Biochemist: The target is the molecular chaperone DnaJ from Aliarcobacter cryaerophilus: MNYDDFIKAVELFGIISNMSKKDIKKRYLKLSKKYHPDMSGGSNEKFMELKKSYEILQEYMDSYNFSFEESEFKKQFPAFTNYKNWVK

The starting nanobody, numbered sequentially like the target, is: EVQLVESGGGLVQAGGSLRLSCAASGSDFERVTSRWYRQAPGKQRELVASITSDGLTGYVDSVKGRFTISRDNAENTLYLQMNSLKPEDTAVYYCWDMLYDGGFTSYWGQGTQVTVSS

In silico complex, binder last:
């Protein structure tokens, strides 16, 4: 995976800002239907390029080193800042 | 050949508004993702706003609430409405498109100068 291929995958998926893995998968499924070879706007070439781009994004996400510090948790999950309510 | 042409830049006082346009010329292409970038003197080019073919939009925090990206499919034109302009918004603004024209290919416009005076 090189940066040029990574950035092309980001651009193809229309990723604008931080996105969850779940939202990236939803984008993939939507684009897969649009570009499927059986669709009027689809082709084998489009579908295979989309699949390659999704594999690049999956490798990025699978290789990502998470921070487990409190500051990162509060940033990502502000609704869970009251830990007592979360565990109850 | 695909060409992107920006227009609508200029000089405006702080608090004012401008609407940038980016027309795509050529044939046999399908728009995939469109973006506006800007580059201030001595700074790196930065993303300003993005819109997908299915209407998913996003903005950098510094322009959120003031700028609106949109697309007119009938005119095949990308827009950036810039309101409440600040001197910090002074930059060359570039449109960028990823199109499908036998492959997923990106194109840059030539840029349009926006200058916001205090």
């Amino acid at each position: 995976m090189n940066y040029d291929d990574f950035i092309k995958a980001v651009e193809l998926f229309g990723i604008i800002s931080n996105m969850s893995k779940k939202d990236i998968k939803k984008r993939y499924l939507k684009l897969s239907k649009k570009y499927h070879p059986d669709m009027s706007g689809g082709s084998n070439e489009k579908f295979m390029e989309l699949k390659k781009s999704y594999e690049i994004l999956q490798e990025y996400m699978d290789s990502y080193n998470f921070s487990f510090e409190e500051s990162e948790f509060k940033k990502q999950f502000p609704a869970f800042t009251n830990y007592k309510n979360w565990v109850k | 050949e695909v060409q992107l042409v920006e227009s609508g830049g200029g000089l405006v006082q702080a608090g004012g508004s401008l609407r940038l346009s980016c027309a795509a010329s050529g044939s046999d292409f399908e728009r995939v993702t469109s973006r506006w970038y800007r580059q201030a003197p001595g700074k790196q080019r930065e993303l300003v706003a993005s819109i997908t073919s299915d209407g998913l939009t996003g903005y950098v925090d510094s322009v959120k609430g003031r700028f609106t990206i949109s697309r007119d499919n009938a005119e095949n034109t990308l827009y950036l409405q810039m309101n409440s302009l600040k001197p910090e918004d002074t930059a060359v603004y570039y449109c960028w498109d990823m199109l499908y024209d036998g492959g997923f290919t990106s194109y840059w416009g030539q840029g349009t100068q926006v200058t916001v005076s205090s």

Structural biologist: All structures and binding effects here are model predictions, so experiments might show something different.

Biochemist: Does predicted binding rise after G58Y/W96I in the nanobody?

Structural biologist: No, it falls. In CDR2, Tyr58 rests against target Ile16, which glycine only grazes, but in CDR3, Ile96 loses tryptophan's contact with target Glu11. Binder Arg35 also trades its hydrogen bond to the target's Ile15 backbone for a salt bridge with Glu11. Either replacement could be responsible.

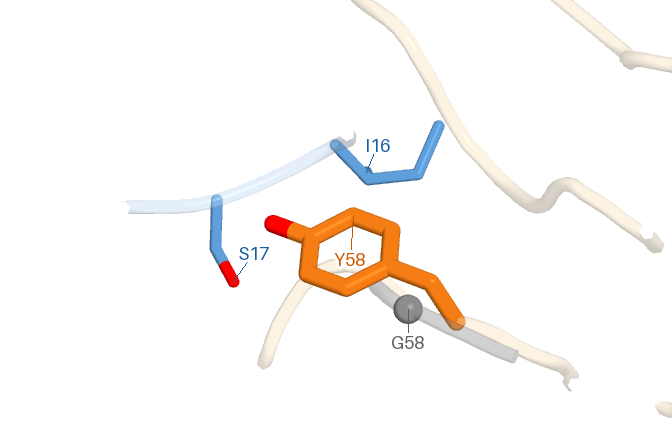
G58Y near target Ile16 and Ser17, with the old side chain gray, the new one orange and target residues blue. Dashes in these pictures mark polar contacts in a single prediction; the text goes by what most predictions agree on, which may be fewer bonds.

Biochemist: Does Y59M disrupt the modelled association?

Structural biologist: No, it promotes it, and this becomes the working design. Both tyrosine and methionine at this CDR2 position only brush target Ile16, so the contacts don't explain the gain.

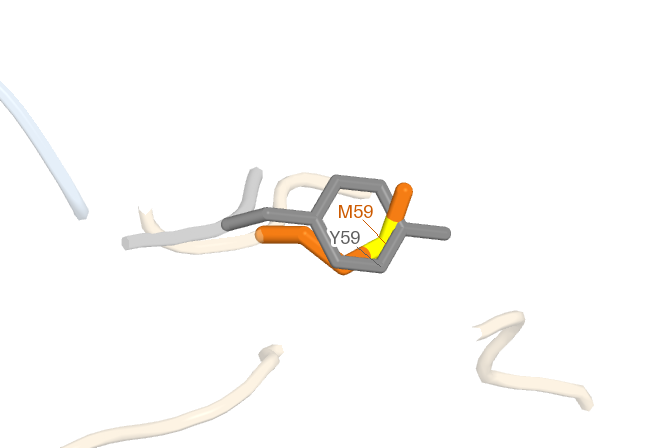
Y59M, with no target residue near enough to be drawn.

Biochemist: Would G58V hurt the predicted grip?

Structural biologist: Yes, it would weaken it. Val58 leans on target Ile16, but binder Ser50 loses that contact, and binder Ser53 switches its hydrogen bond from target Lys34 to Tyr35. Perhaps a side chain here displaces its neighbors more than it helps.

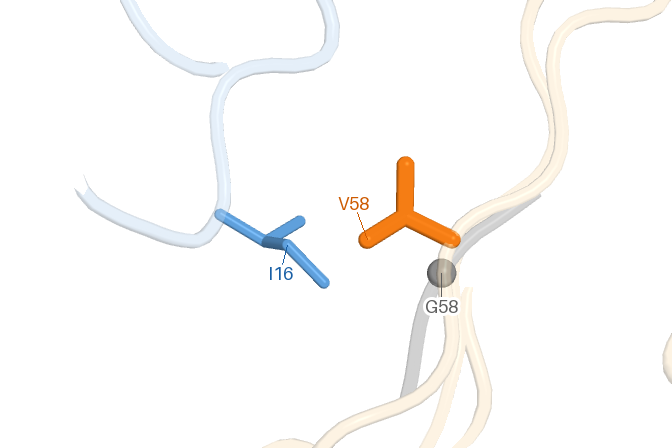
G58V beside target Ile16.

Biochemist: Which way does S53N/M98L/Y100V push predicted binding?

Structural biologist: Downward. Asn53 hydrogen-bonds to target Arg27 instead of Lys34. In CDR3, Leu98 keeps target Leu12 but gives up Glu11, while Val100 touches target Tyr35 as well as Lys46. Binder Phe104 loses its backbone hydrogen bond to target Lys8. The blame can't be divided.

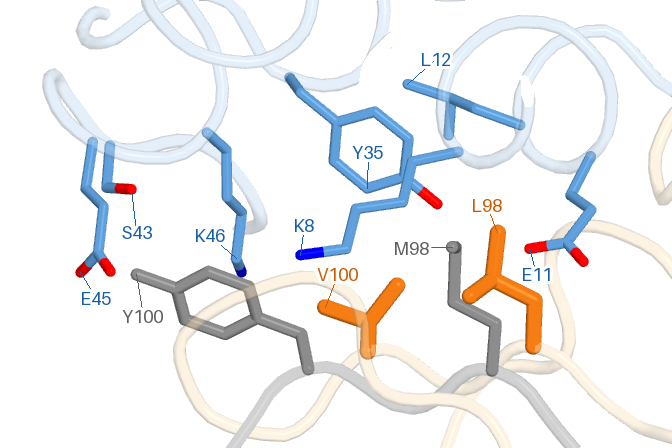
Y100V and M98L among target Lys8, Glu11, Leu12, Tyr35 and Lys46.

Biochemist: Is binding expected to rise with V32F?

Structural biologist: No, it falls. In CDR1, phenylalanine presses against target Leu12 and Tyr35, which valine hardly reaches, but binder Phe104 loses Tyr35. The two rings may compete for space.

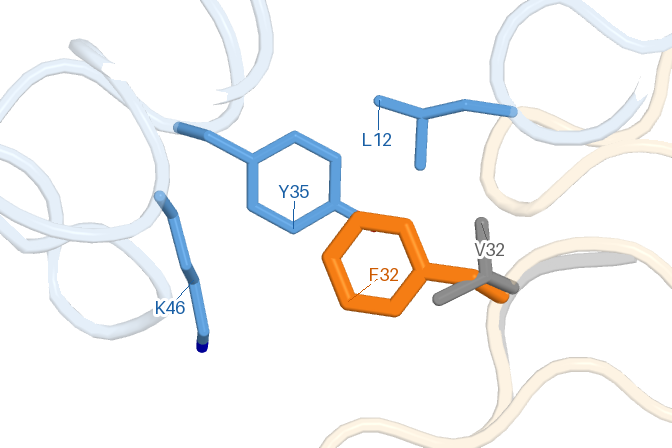
V32F with target Leu12, Tyr35 and Lys46.

Biochemist: Does R31A/L56F disrupt association in the model?

Structural biologist: No, association improves, and both replacements join the working design. Position 31 has no stable target contact either way. In CDR2, Phe56 keeps leucine's contact with target Arg27 and adds Met19; an aromatic face suits both arginine's flat charged group and methionine's greasy chain. Binder Val32 also settles against target Leu12 and Tyr35, and binder Glu30 moves its salt bridge from target Lys46 to Lys34. This step alone can't assign the credit.

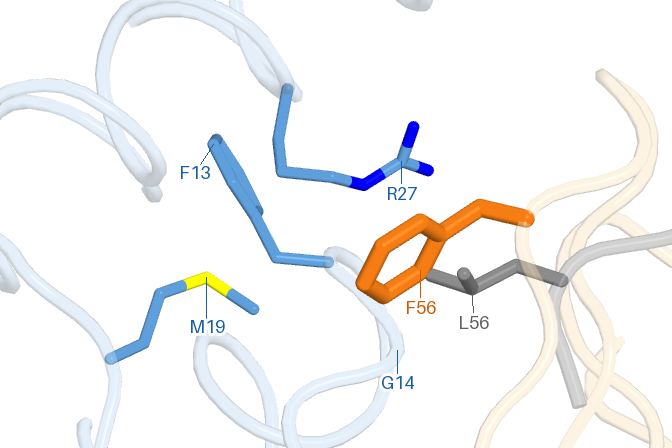
L56F with target Phe13, Gly14, Met19 and Arg27.

Biochemist: Would D54G/M59L/F104Y hurt the computed grip?

Structural biologist: Yes, it would loosen. Gly54 forfeits aspartate's salt bridge to target Arg27, and binder Thr52 loses its hydrogen bond there. Leu59 stays peripheral. Tyr104 gains target Leu50 and a hydrogen bond to the Lys46 backbone, but loses one to Glu49. Leaving Arg27 without its polar partners is one plausible cost.

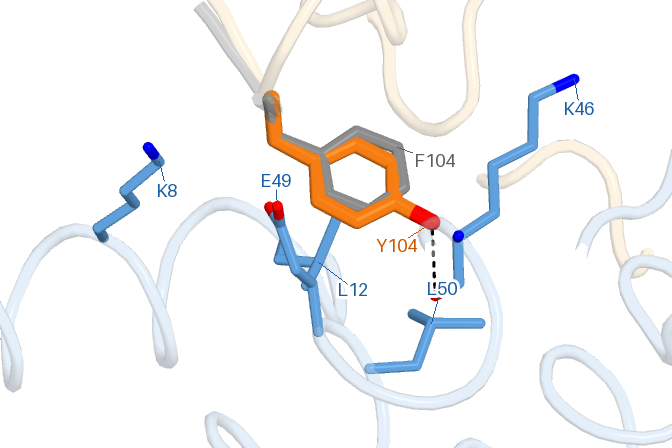
F104Y among target Lys8, Leu12, Lys46, Glu49 and Leu50.

Biochemist: Where does T52L/Y100F send predicted binding?

Structural biologist: Down. Leu52 nestles among target Phe13, Gly14, Arg27 and Leu31, but cannot make threonine's hydrogen bond to Arg27, and binder Asp54 loses its salt bridge too. Phe100 adds target Glu45 to its Lys46 contact. Extra nonpolar contact may not repay those lost polar bonds.

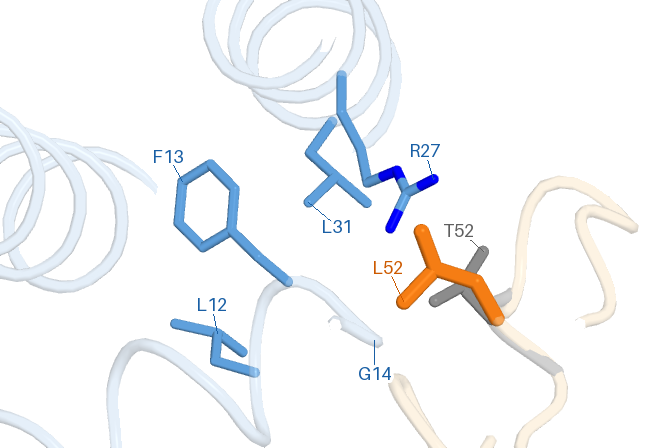
T52L with target Phe13, Gly14, Arg27 and Leu31.

Biochemist: Does modelled binding rise after F56L?

Structural biologist: No, it drops. Leucine lets go of target Met19 and only skims Arg27. This isolates position 56, suggesting that the ring contributes to the earlier R31A/L56F gain.

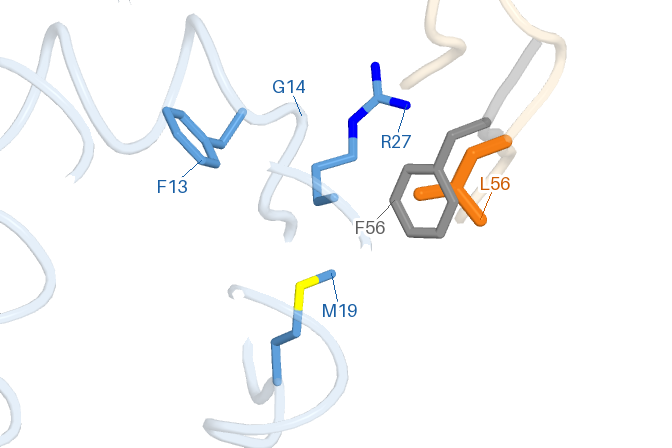
F56L near target Met19 and Arg27.

Biochemist: Is A31P/F56L/M98R predicted to disrupt association?

Structural biologist: Yes, severely. The model finds no convincing bound arrangement, so there are no new contacts to read. F56L alone costs less, implicating the others: proline could constrain CDR1, and arginine puts a charge where Met98 meets the target's hydrophobic Leu12.

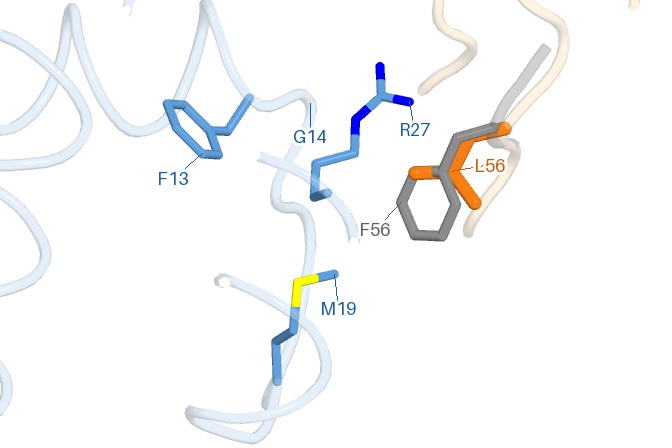
F56L with target Phe13, Gly14, Met19 and Arg27.

Biochemist: Would S50Y hurt the expected grip?

Structural biologist: Yes, it would weaken it. In CDR2, Tyr50 lies against target Ile16, which serine scarcely meets, but the nanobody shifts. Its Val32 leaves target Leu12 and Tyr35, and its Thr33 loses a hydrogen bond to the target's Glu11 backbone. The ring seems too bulky here.

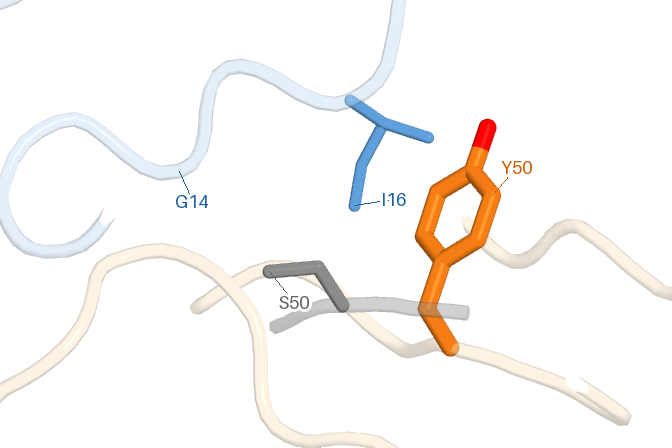
S50Y beside target Gly14 and Ile16.

Biochemist: In which direction does T52R/S53A/D54T move predicted binding?

Structural biologist: Steeply downward, with no reliable docking. In the working design, Thr52 and Asp54 hold target Arg27, and Ser53 hydrogen-bonds to target Tyr35. Removing an acid and a hydroxyl while adding a positive charge beside Arg27 probably spoils that fit.

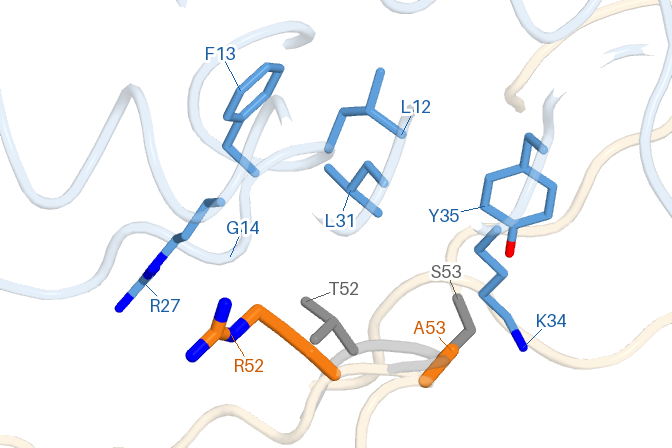
T52R and S53A near target Arg27, Leu31, Lys34 and Tyr35.

Biochemist: Does computed binding rise with T33K/R35G?

Structural biologist: No, it falls sharply, and the nanobody repositions. In CDR1, Lys33 keeps threonine's hydrogen bond to the target's Leu12 backbone but loses Glu11. Gly35 abandons both arginine's contact with target Glu11 and its hydrogen bond to the Ile15 backbone. Arg35 may be an anchor, though it doesn't change alone.

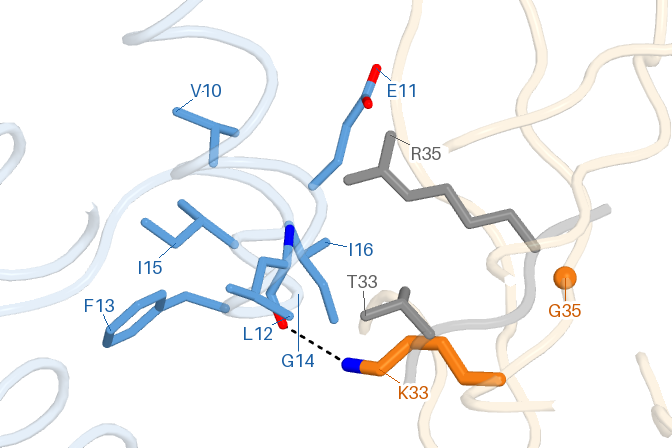
T33K and R35G along target Glu11, Leu12 and Ile15.

Biochemist: Does F56Y/G103L/F104Y disrupt the modelled association?

Structural biologist: Yes, it does. Tyr56 meets the same target residues as phenylalanine, Met19 and Arg27. In CDR3, Leu103 only grazes target Lys8 and Glu49, and Tyr104 loses the backbone hydrogen bond to Glu49. The added hydroxyls and bulk appear to buy little.

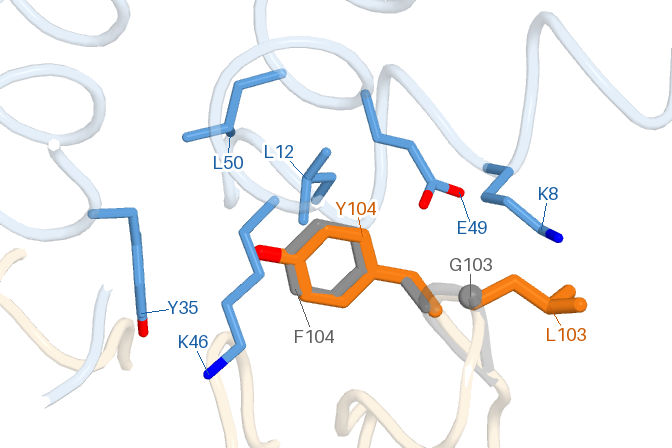
F104Y and G103L near target Lys8, Leu12, Lys46 and Glu49.

Biochemist: Would T33A/S53G/Y100F hurt the predicted grip?

Structural biologist: No, it would improve it, and all three enter the working design. Ala33 gives up threonine's hydrogen bonds to the target's Glu11 and Leu12 backbone. Gly53 loses serine's bond to target Tyr35 but binds Lys34 through its own backbone. Phe100 spreads from target Lys46 onto Glu45 and Glu49, and binder Met98 gains target Lys8. Broader CDR3 packing may outweigh the lost bonds, but no replacement is isolated, and Y100F also appears in a weaker design with T52L.

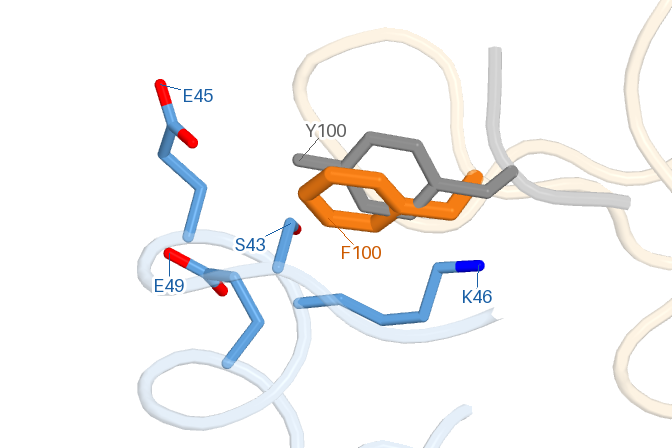
Y100F with target Glu45, Lys46 and Glu49.

Biochemist: Which way does S50L push modelled binding?

Structural biologist: Downward. Leucine sits against target Gly14 and Ile16, where serine makes only glancing contact. The contacts don't explain the loss, but as with tyrosine, a larger residue is disfavored.

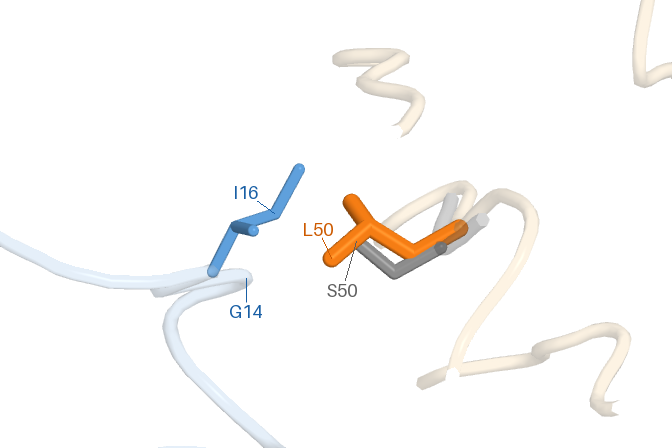
S50L beside target Gly14 and Ile16.

Biochemist: Is binding predicted to rise after E30D/R35Y/G53E?

Structural biologist: No, it plunges, and no trustworthy complex emerges. Binder Glu30 has little contact to lose, but tyrosine cannot reproduce Arg35's charged reach toward target Glu11 and the Ile15 backbone. Glutamate might also hinder Gly53's backbone approach to target Lys34. These remain guesses.

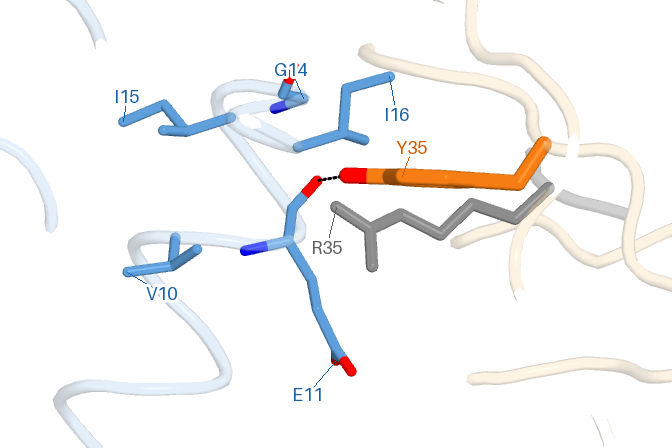
R35Y near target Glu11, Gly14, Ile15 and Ile16.

Biochemist: Does G58I/F100Y disrupt the computed association?

Structural biologist: Yes, it weakens, although Ile58 gains contact with target Ile16, and Tyr100 keeps phenylalanine's contacts while adding a hydrogen bond to target Glu49. Position 58 is my suspect, since valine alone there also lowers predicted binding.

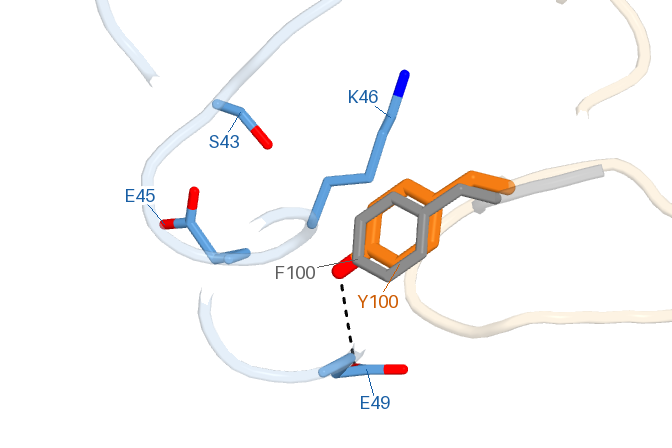
F100Y with target Glu45, Lys46 and Glu49.

Biochemist: Would F56R hurt the predicted grip?

Structural biologist: Yes, badly. Arg56 still touches target Arg27, but loses the ring's contacts with Gly14 and Met19 and brings positive charge close to Arg27 and Lys30. Repulsion probably explains why it costs more than leucine.

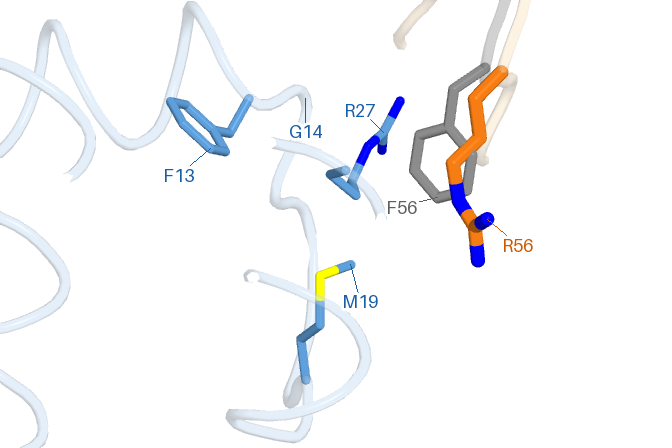
F56R with target Gly14, Met19 and Arg27.

Biochemist: Which design comes out best overall?

Structural biologist: The one carrying R31A/T33A/S53G/L56F/Y59M/Y100F, with a confidently modelled interface and far better predicted binding than the start. Its sequence is: EVQLVESGGGLVQAGGSLRLSCAASGSDFEAVASRWYRQAPGKQRELVASITGDGFTGMVDSVKGRFTISRDNAENTLYLQMNSLKPEDTAVYYCWDMLFDGGFTSYWGQGTQVTVSS

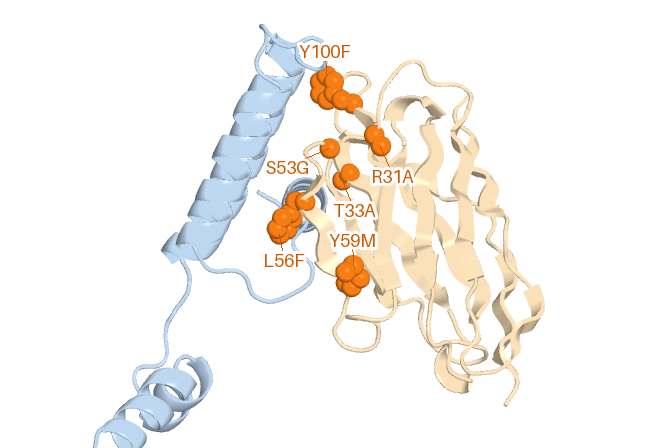
The final complex, with the target pale blue, the binder pale orange and side chains that differ from the start as orange spheres.

Biochemist: So what does this target want from a binder?

Structural biologist: Around target Arg27, the predictions favor an aromatic ring, an acid and a small hydrogen-bonding residue: binder Phe56, which also covers target Met19, with Asp54 and Thr52. They favor the long, basic binder Arg35 reaching target Glu11 and the Ile15 backbone, with binder Trp96 also against Glu11. Target Leu12 suits the hydrophobic binder residues Val32, Met98 and Phe104, and the last also hydrogen-bonds through its backbone to target Lys8. Binder Phe100 lies across the helix bearing target Glu45, Lys46 and Glu49. Small residues at binder positions 33 and 53 fit the best design, though that evidence, like much of the rest, comes from combined replacements.

The predictions argue against positive charge near target Arg27 and Lys30, against removing binder Arg35 or the polar partners of Arg27, and against enlarging binder Val32, Ser50 or Gly58. At those three small positions, every larger side chain tried makes more contact, yet the design is predicted to bind less well.